A nanobody against an MmcQ/YjbR family protein

The starting design was a nanobody of 114 residues, set against an MmcQ/YjbR family DNA-binding protein from Bacteroidota. Every structure and change in binding described here was computed, and none was measured.

The target sequence: MDIEAARTTTLAHFVAEEYDHFGRIAYRIPPKKAGGKPGRTFLTLWPDTGYAVLMLDADLQAGLLDHPSGAFGPHPSKWGAKGATIMLLEKVNVKIFHEAVGIAHAHAKR

The starting nanobody: QVQLQESGGGLVQAGGSLRLSCAASGSITSKDVVGWYRQAPGKQREFVAISFGGKPRYAGSVKGRFTISRDNAKNTVYLQMNSLEPEDTAVYYCNVVKGDSAYWGQGTQVTVSA

Predicted starting complex, target first:
Amino acid sequence: MDIEAARTTTLAHFVAEEYDHFGRIAYRIPPKKAGGKPGRTFLTLWPDTGYAVLMLDADLQAGLLDHPSGAFGPHPSKWGAKGATIMLLEKVNVKIFHEAVGIAHAHAKR
Amino acid sequence: QVQLQESGGGLVQAGGSLRLSCAASGSITSKDVVGWYRQAPGKQREFVAISFGGKPRYAGSVKGRFTISRDNAKNTVYLQMNSLEPEDTAVYYCNVVKGDSAYWGQGTQVTVSA
């Protein structure tokens, strides 16, 4: 799937606030009430590389790194060691995308 | 800031091989994500290969024919391309992701004649 399909699927299936994060499309848990603090970011989309980044912990990341699609790898920042995970959109369908983003969304709500 | 320069492109007959190189002006570490993309005339840039700290992943159209590798001591990324087909004709771009920054080369032309 591509970036536009990723945006459409995210907004259709998850309660999220879309925002710009330094030229990347980012998704966070919305504030509980108007004018409140937004929750944690769980997903960013990188239009130039065509991948997504999932905000996970190390245990959740480990569960995805061996996924049969071969779509997942650790992010190259220090956040990668803490669980930030690249998802190659070209290697996933909507079902795999929805399941993976669901893990990140549930993680961000905890 | 990192500058990337590709080399090794050219004209080759179908069934032939080429090796692309990408020299970086700064260090490439094992945590950096390195990759190759390509763009044919009139088409969107597409993913070819990526390496997550030495774990390679490939587009389905090139799997088994192309191999990404890197030499971190030389700050260089490679793409070995075997069994080339006319459909592989494109400008090939090197990509390095360091932290939250993506760096791109200017591209090298690969032309595969029938």

Residues are numbered sequentially along each chain, without an antibody numbering scheme. The binder's Val33 and Val97 rested on the target's Pro76, with Val97 also reaching Trp46. In CDR2, Ile50, Phe52 and Arg57 gathered around the target's Leu88, and the backbone of Tyr58 hydrogen-bonded to its Lys91. In CDR3, the backbone of Asp100 bonded to the target's Arg24. The framework took part too: Tyr37 and Trp104 held the target loop carrying Asp48 and Thr49, while Phe47 and Glu46 lay by the target's Glu90.

Design 1. In simulations of the complex, the variant combining Gly99 to Phe and Asp100 to Gln bound far less favorably than the starting design. In CDR3, Gly99 had grazed the target's Trp46 and residues His75 to Ser77, while Asp100 had bonded to Arg24. The variant found no reliable pose. Added bulk or lost charge could have been responsible, but the two were not separated.

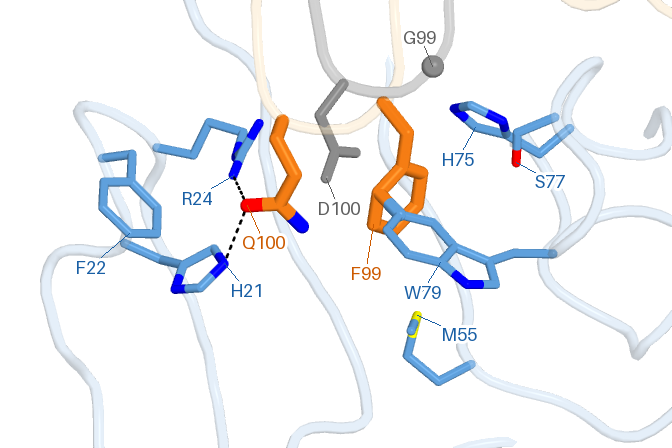
Gly99 to Phe and Asp100 to Gln near the target's Arg24, His75 and Ser77, with old side chains gray, new ones orange and target residues blue. Throughout, dashed lines are the polar contacts of just the one model drawn; some don't hold up in repeat predictions, and the text doesn't count them.

Design 2. Gly99 to Gln made predicted binding essentially no different. The glutamine brushed the same target loop, losing Trp46 and just reaching Lys78. A flexible polar side chain apparently fitted here without adding anything, and the starting design remained the running best.

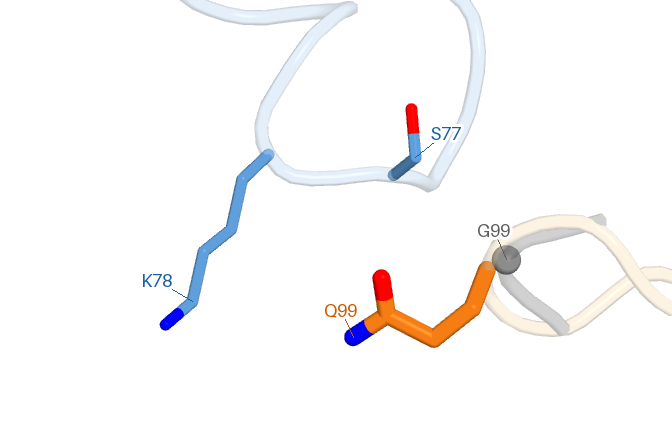
Gly99 to Gln beside the target's Ser77 and Lys78.

Design 3. The Asn95 to Glu variant was compared with the running best, and its predicted binding was judged far worse. Asn95, at the base of CDR3, had only skimmed the target's Thr49, yet the variant could not be placed with confidence. A negative charge so near the target's Asp48 may have been repelled.

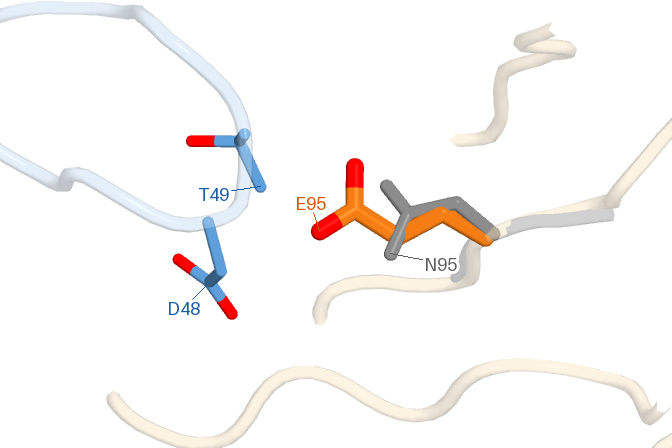
Asn95 to Glu, laid onto the earlier pose, with the target's Asp48 and Thr49.

Design 4. Against the target, the Phe52 to Gly variant was predicted to perform on par with the running best. The ring had lain against the target's Gly73, Ile86 and Leu88. Glycine made no lasting contact and the binder sat differently, so the tie did not show that the ring was dispensable in the original pose. The substitution was not kept.

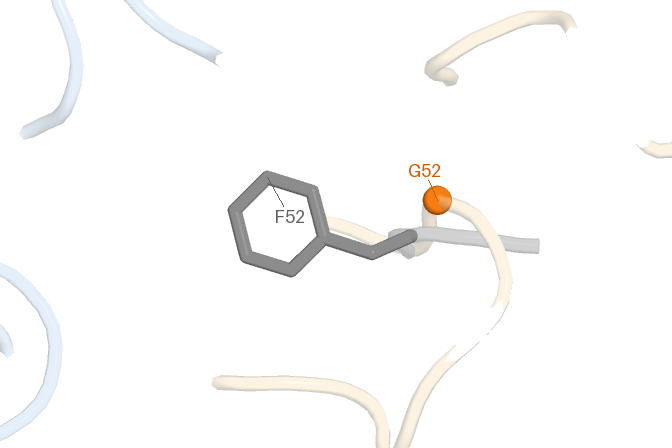
Phe52 to Gly, with the old binder laid onto the new pose and no target residue near enough to draw.

Design 5. The predicted effect of Asp100 to Arg was much weaker binding. No dependable pose emerged. Although the original bond to the target's Arg24 came from the backbone, the aspartate's charge probably suited that neighbor, whereas a second arginine would repel it.

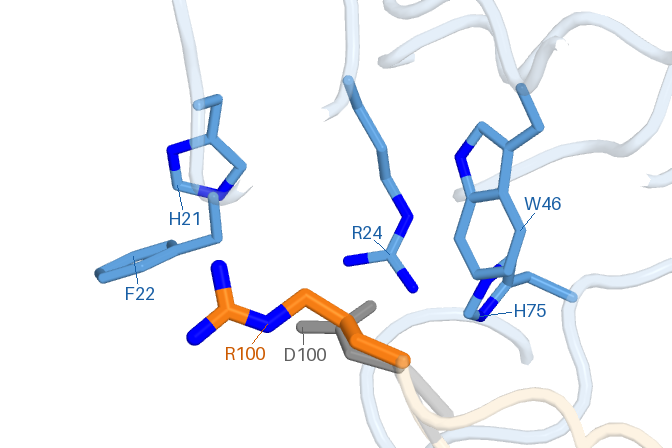
Asp100 to Arg, laid onto the earlier pose, near the target's Phe22, Arg24 and Trp46.

Design 6. With Phe52 to Met and Arg57 to Gln, modelled engagement of the target improved. Met52 kept the ring's contacts and added the target's Phe72. Gln57 stayed against Gly70 and Leu88, though without arginine's hydrogen bond to the Gly70 backbone. Elsewhere, the binder's Val33 reached Ile86, its Ile50 reached Tyr51, and its Glu46 no longer lay close to the like-charged Glu90. The interface may have settled more snugly, but neither substitution could be credited alone. This became the running best.

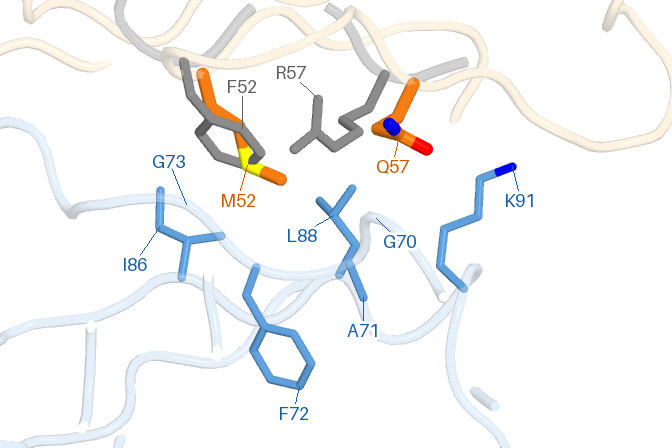
Phe52 to Met and Arg57 to Gln among the target's Gly70, Phe72, Gly73, Ile86 and Leu88.

Design 7. In simulation, the Gln57 to Asp variant bound far less favorably than the running best. Glutamine had rested on the target's Gly70 and Leu88, and with aspartate the pose became uncertain. Arginine and glutamine both offer a longer stretch of carbon to lay against leucine, while aspartate would probably press a charge against it.

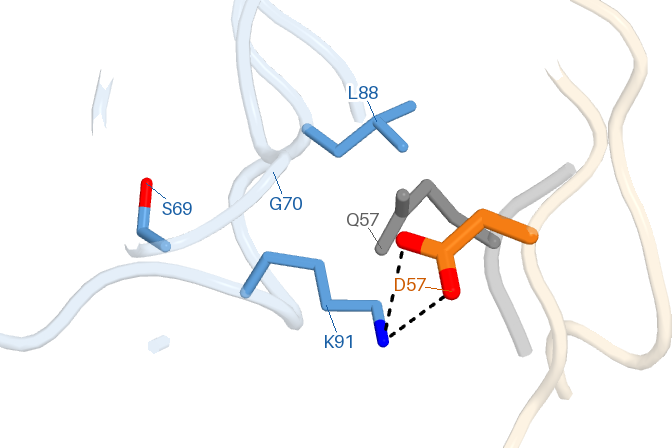
Gln57 to Asp near the target's Gly70, Leu88 and Lys91.

Design 8. Asp32 to Tyr together with Met52 to Thr made predicted binding weaker. Asp32, in CDR1, had lightly touched the target's Pro76, and Met52 had covered the patch around Ile86 and Leu88. The binder shifted, and neither new residue held a contact. As with glycine, a shorter residue at 52 accompanied a changed pose, though the tyrosine may have contributed.

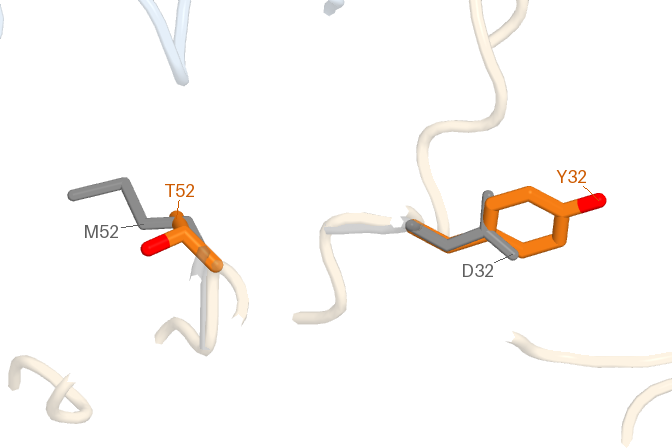
Asp32 to Tyr and Met52 to Thr, with the old binder laid onto the new pose and no target residue near enough to draw.

Design 9. When the Gly99 to Trp variant was set against the running best, its computed binding was judged worse. Tryptophan leaned on the target's Ser77, where glycine had merely skirted the loop. Closer contact did not help, perhaps because a small polar serine offers little to a large aromatic ring.

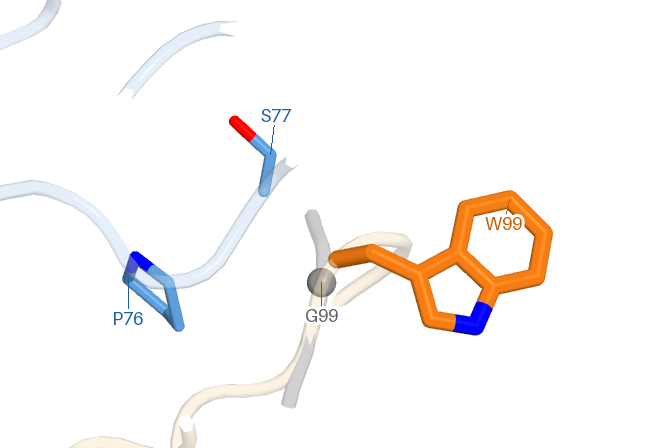
Gly99 to Trp beside the target's Pro76 and Ser77.

Design 10. The Val97 to Ser variant was predicted to perform about as well as the running best. This CDR3 position exchanged nonpolar contact with the target's Trp46 and Pro76 for a hydrogen bond to Tyr51. The trade appeared to be even, and valine stayed.

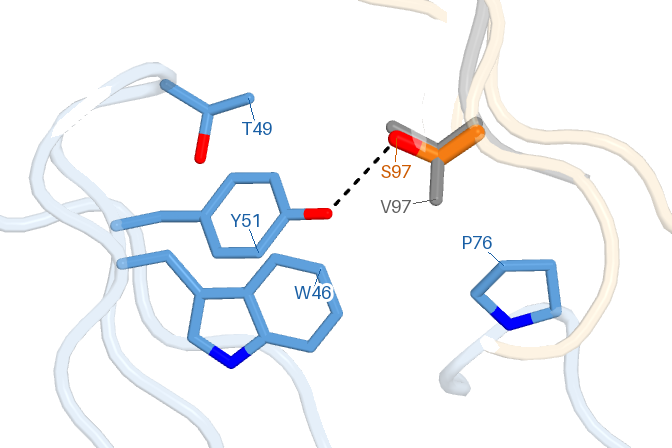
Val97 to Ser among the target's Trp46, Tyr51 and Pro76.

Design 11. The expected effect of Gly99 to Asp was stronger binding. Aspartate only grazed the target's His75, Pro76 and Ser77, just as glycine had, so the contacts did not explain the gain. Longer-range attraction to the target's Arg24 or Lys78 was one possibility, consistent with neutral glutamine having done nothing. Asp99 joined the running best.

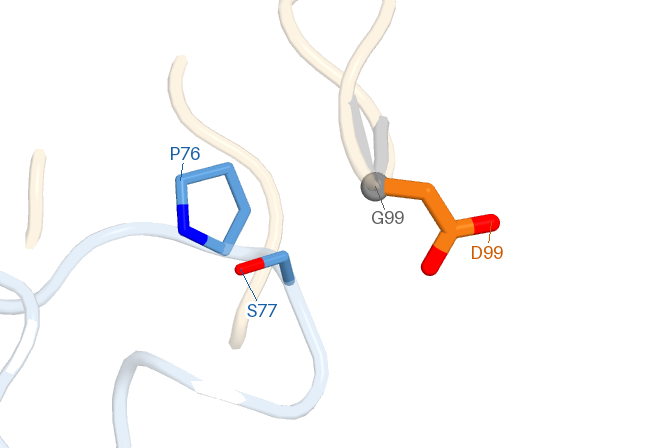
Gly99 to Asp beside the target's Pro76 and Ser77.

Design 12. After Tyr58 to Ser, predicted engagement improved relative to the running best. This CDR2 position bonded to the target's Lys91 through its backbone both before and after, so the bond did not need the ring. The binder's Met52 lost its contact with Phe72, and nothing in the contacts accounted for the improvement. Ser58 was carried forward.

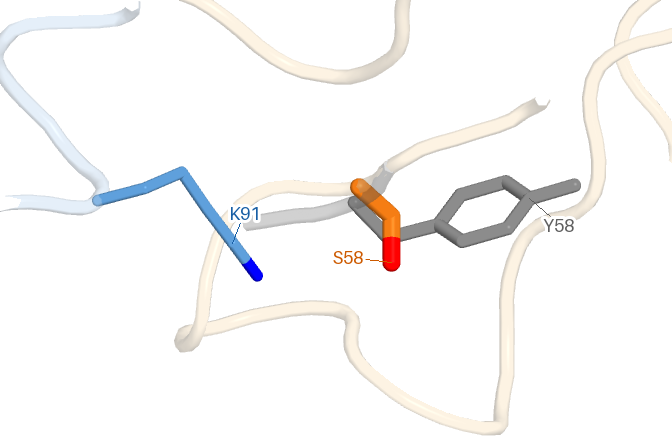
Tyr58 to Ser beside the target's Lys91.

Design 13. In the modelled complex, the variant with Gln57 to His and Asp99 to Ile bound far less favorably than the running best. It had no trustworthy pose. A rigid ring had replaced the flexible chain lying on the target's Gly70 and Leu88, and a nonpolar residue had replaced the helpful aspartate by Ser77. Either or both could have done the damage.

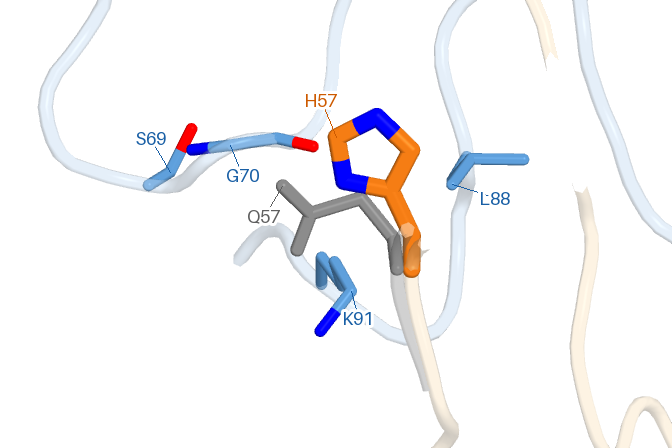
Gln57 to His near the target's Ser69, Gly70, Leu88 and Lys91.

Design 14. Ala59 to Ser left computed binding about the same. In CDR2, a glancing contact with the target's Glu90 became a hydrogen bond, but the binder's framework Arg45 lost the bond it had by then formed to the target's Asp48 backbone. The gain and loss may have cancelled, and alanine was retained.

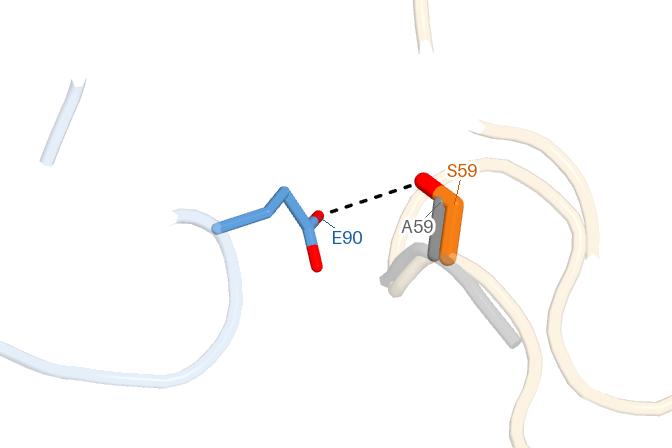
Ala59 to Ser beside the target's Glu90.

Design 15. The variant with Met52 to Phe and Asp99 to Gly, both returns to starting residues, was judged worse in predicted binding. Phenylalanine kept methionine's contacts and added the target's Phe72, while glycine skimmed the same loop as aspartate. Since Asp99 had helped on its own, its removal could explain the decline without showing that methionine was superior to phenylalanine.

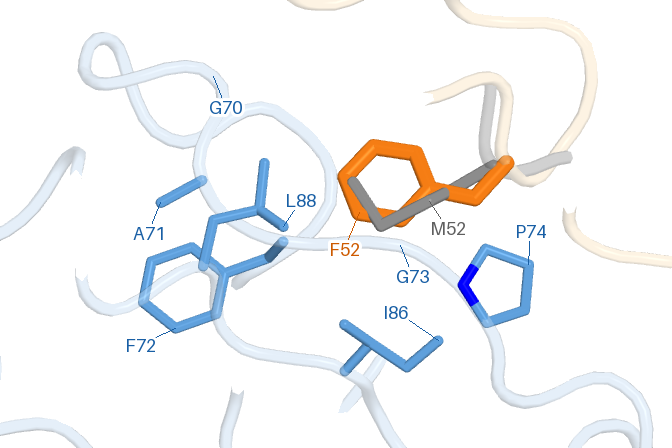
Met52 to Phe among the target's Phe72, Gly73, Ile86 and Leu88.

Design 16. The Lys31 to Trp variant was predicted to perform worse than the running best. Either residue at this CDR1 position only brushed the target's Pro76. Elsewhere, however, the binder's Val33 lost Ile86, its Ile50 lost Tyr51, and its Trp104 lost the hydrogen bond to Asp48. The bulky ring may have nudged the binder out of its close fit.

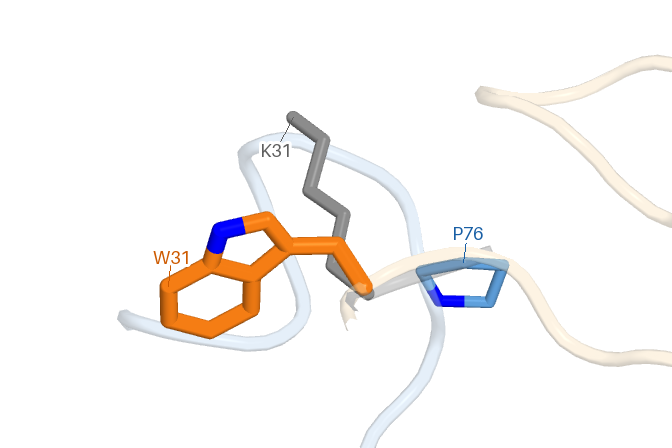
Lys31 to Trp near the target's Pro76.

The best overall was design 12, which carried Phe52 to Met, Arg57 to Gln, Tyr58 to Ser and Gly99 to Asp. It had a confidently modelled interface and was predicted to bind far better than the start.

Its sequence: QVQLQESGGGLVQAGGSLRLSCAASGSITSKDVVGWYRQAPGKQREFVAISMGGKPQSAGSVKGRFTISRDNAKNTVYLQMNSLEPEDTAVYYCNVVKDDSAYWGQGTQVTVSA

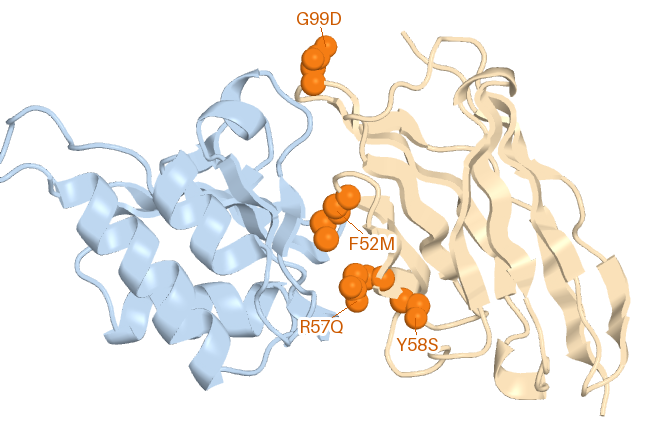
The whole final complex, with the target pale blue, the binder pale orange and side chains that differ from the start as orange spheres.

Taken together, the predictions favored nonpolar cover for the target's Pro76, Ile86 and Leu88, supplied by the binder's Val33, Ile50, Met52 and Val97, although serine served equally at 97. A sizeable hydrophobic residue at 52 went with keeping the pose, and a long, flexible one suited 57. Framework Tyr37, Arg45 and Trp104 held the target's Asp48 and Thr49, and Phe47 lay on Glu90, though none of these binder positions was varied.

Around that core, the predictions favored a small serine at binder position 58, whose backbone bonded to the target's Lys91, and aspartates at 99 and 100, near its Ser77 and Arg24. They argued against tryptophan at 31 or 99, arginine at 100, glutamate at 95 and aspartate at 57. Negative charge was therefore favored only locally, and an added contact or hydrogen bond did not by itself bring better predicted binding.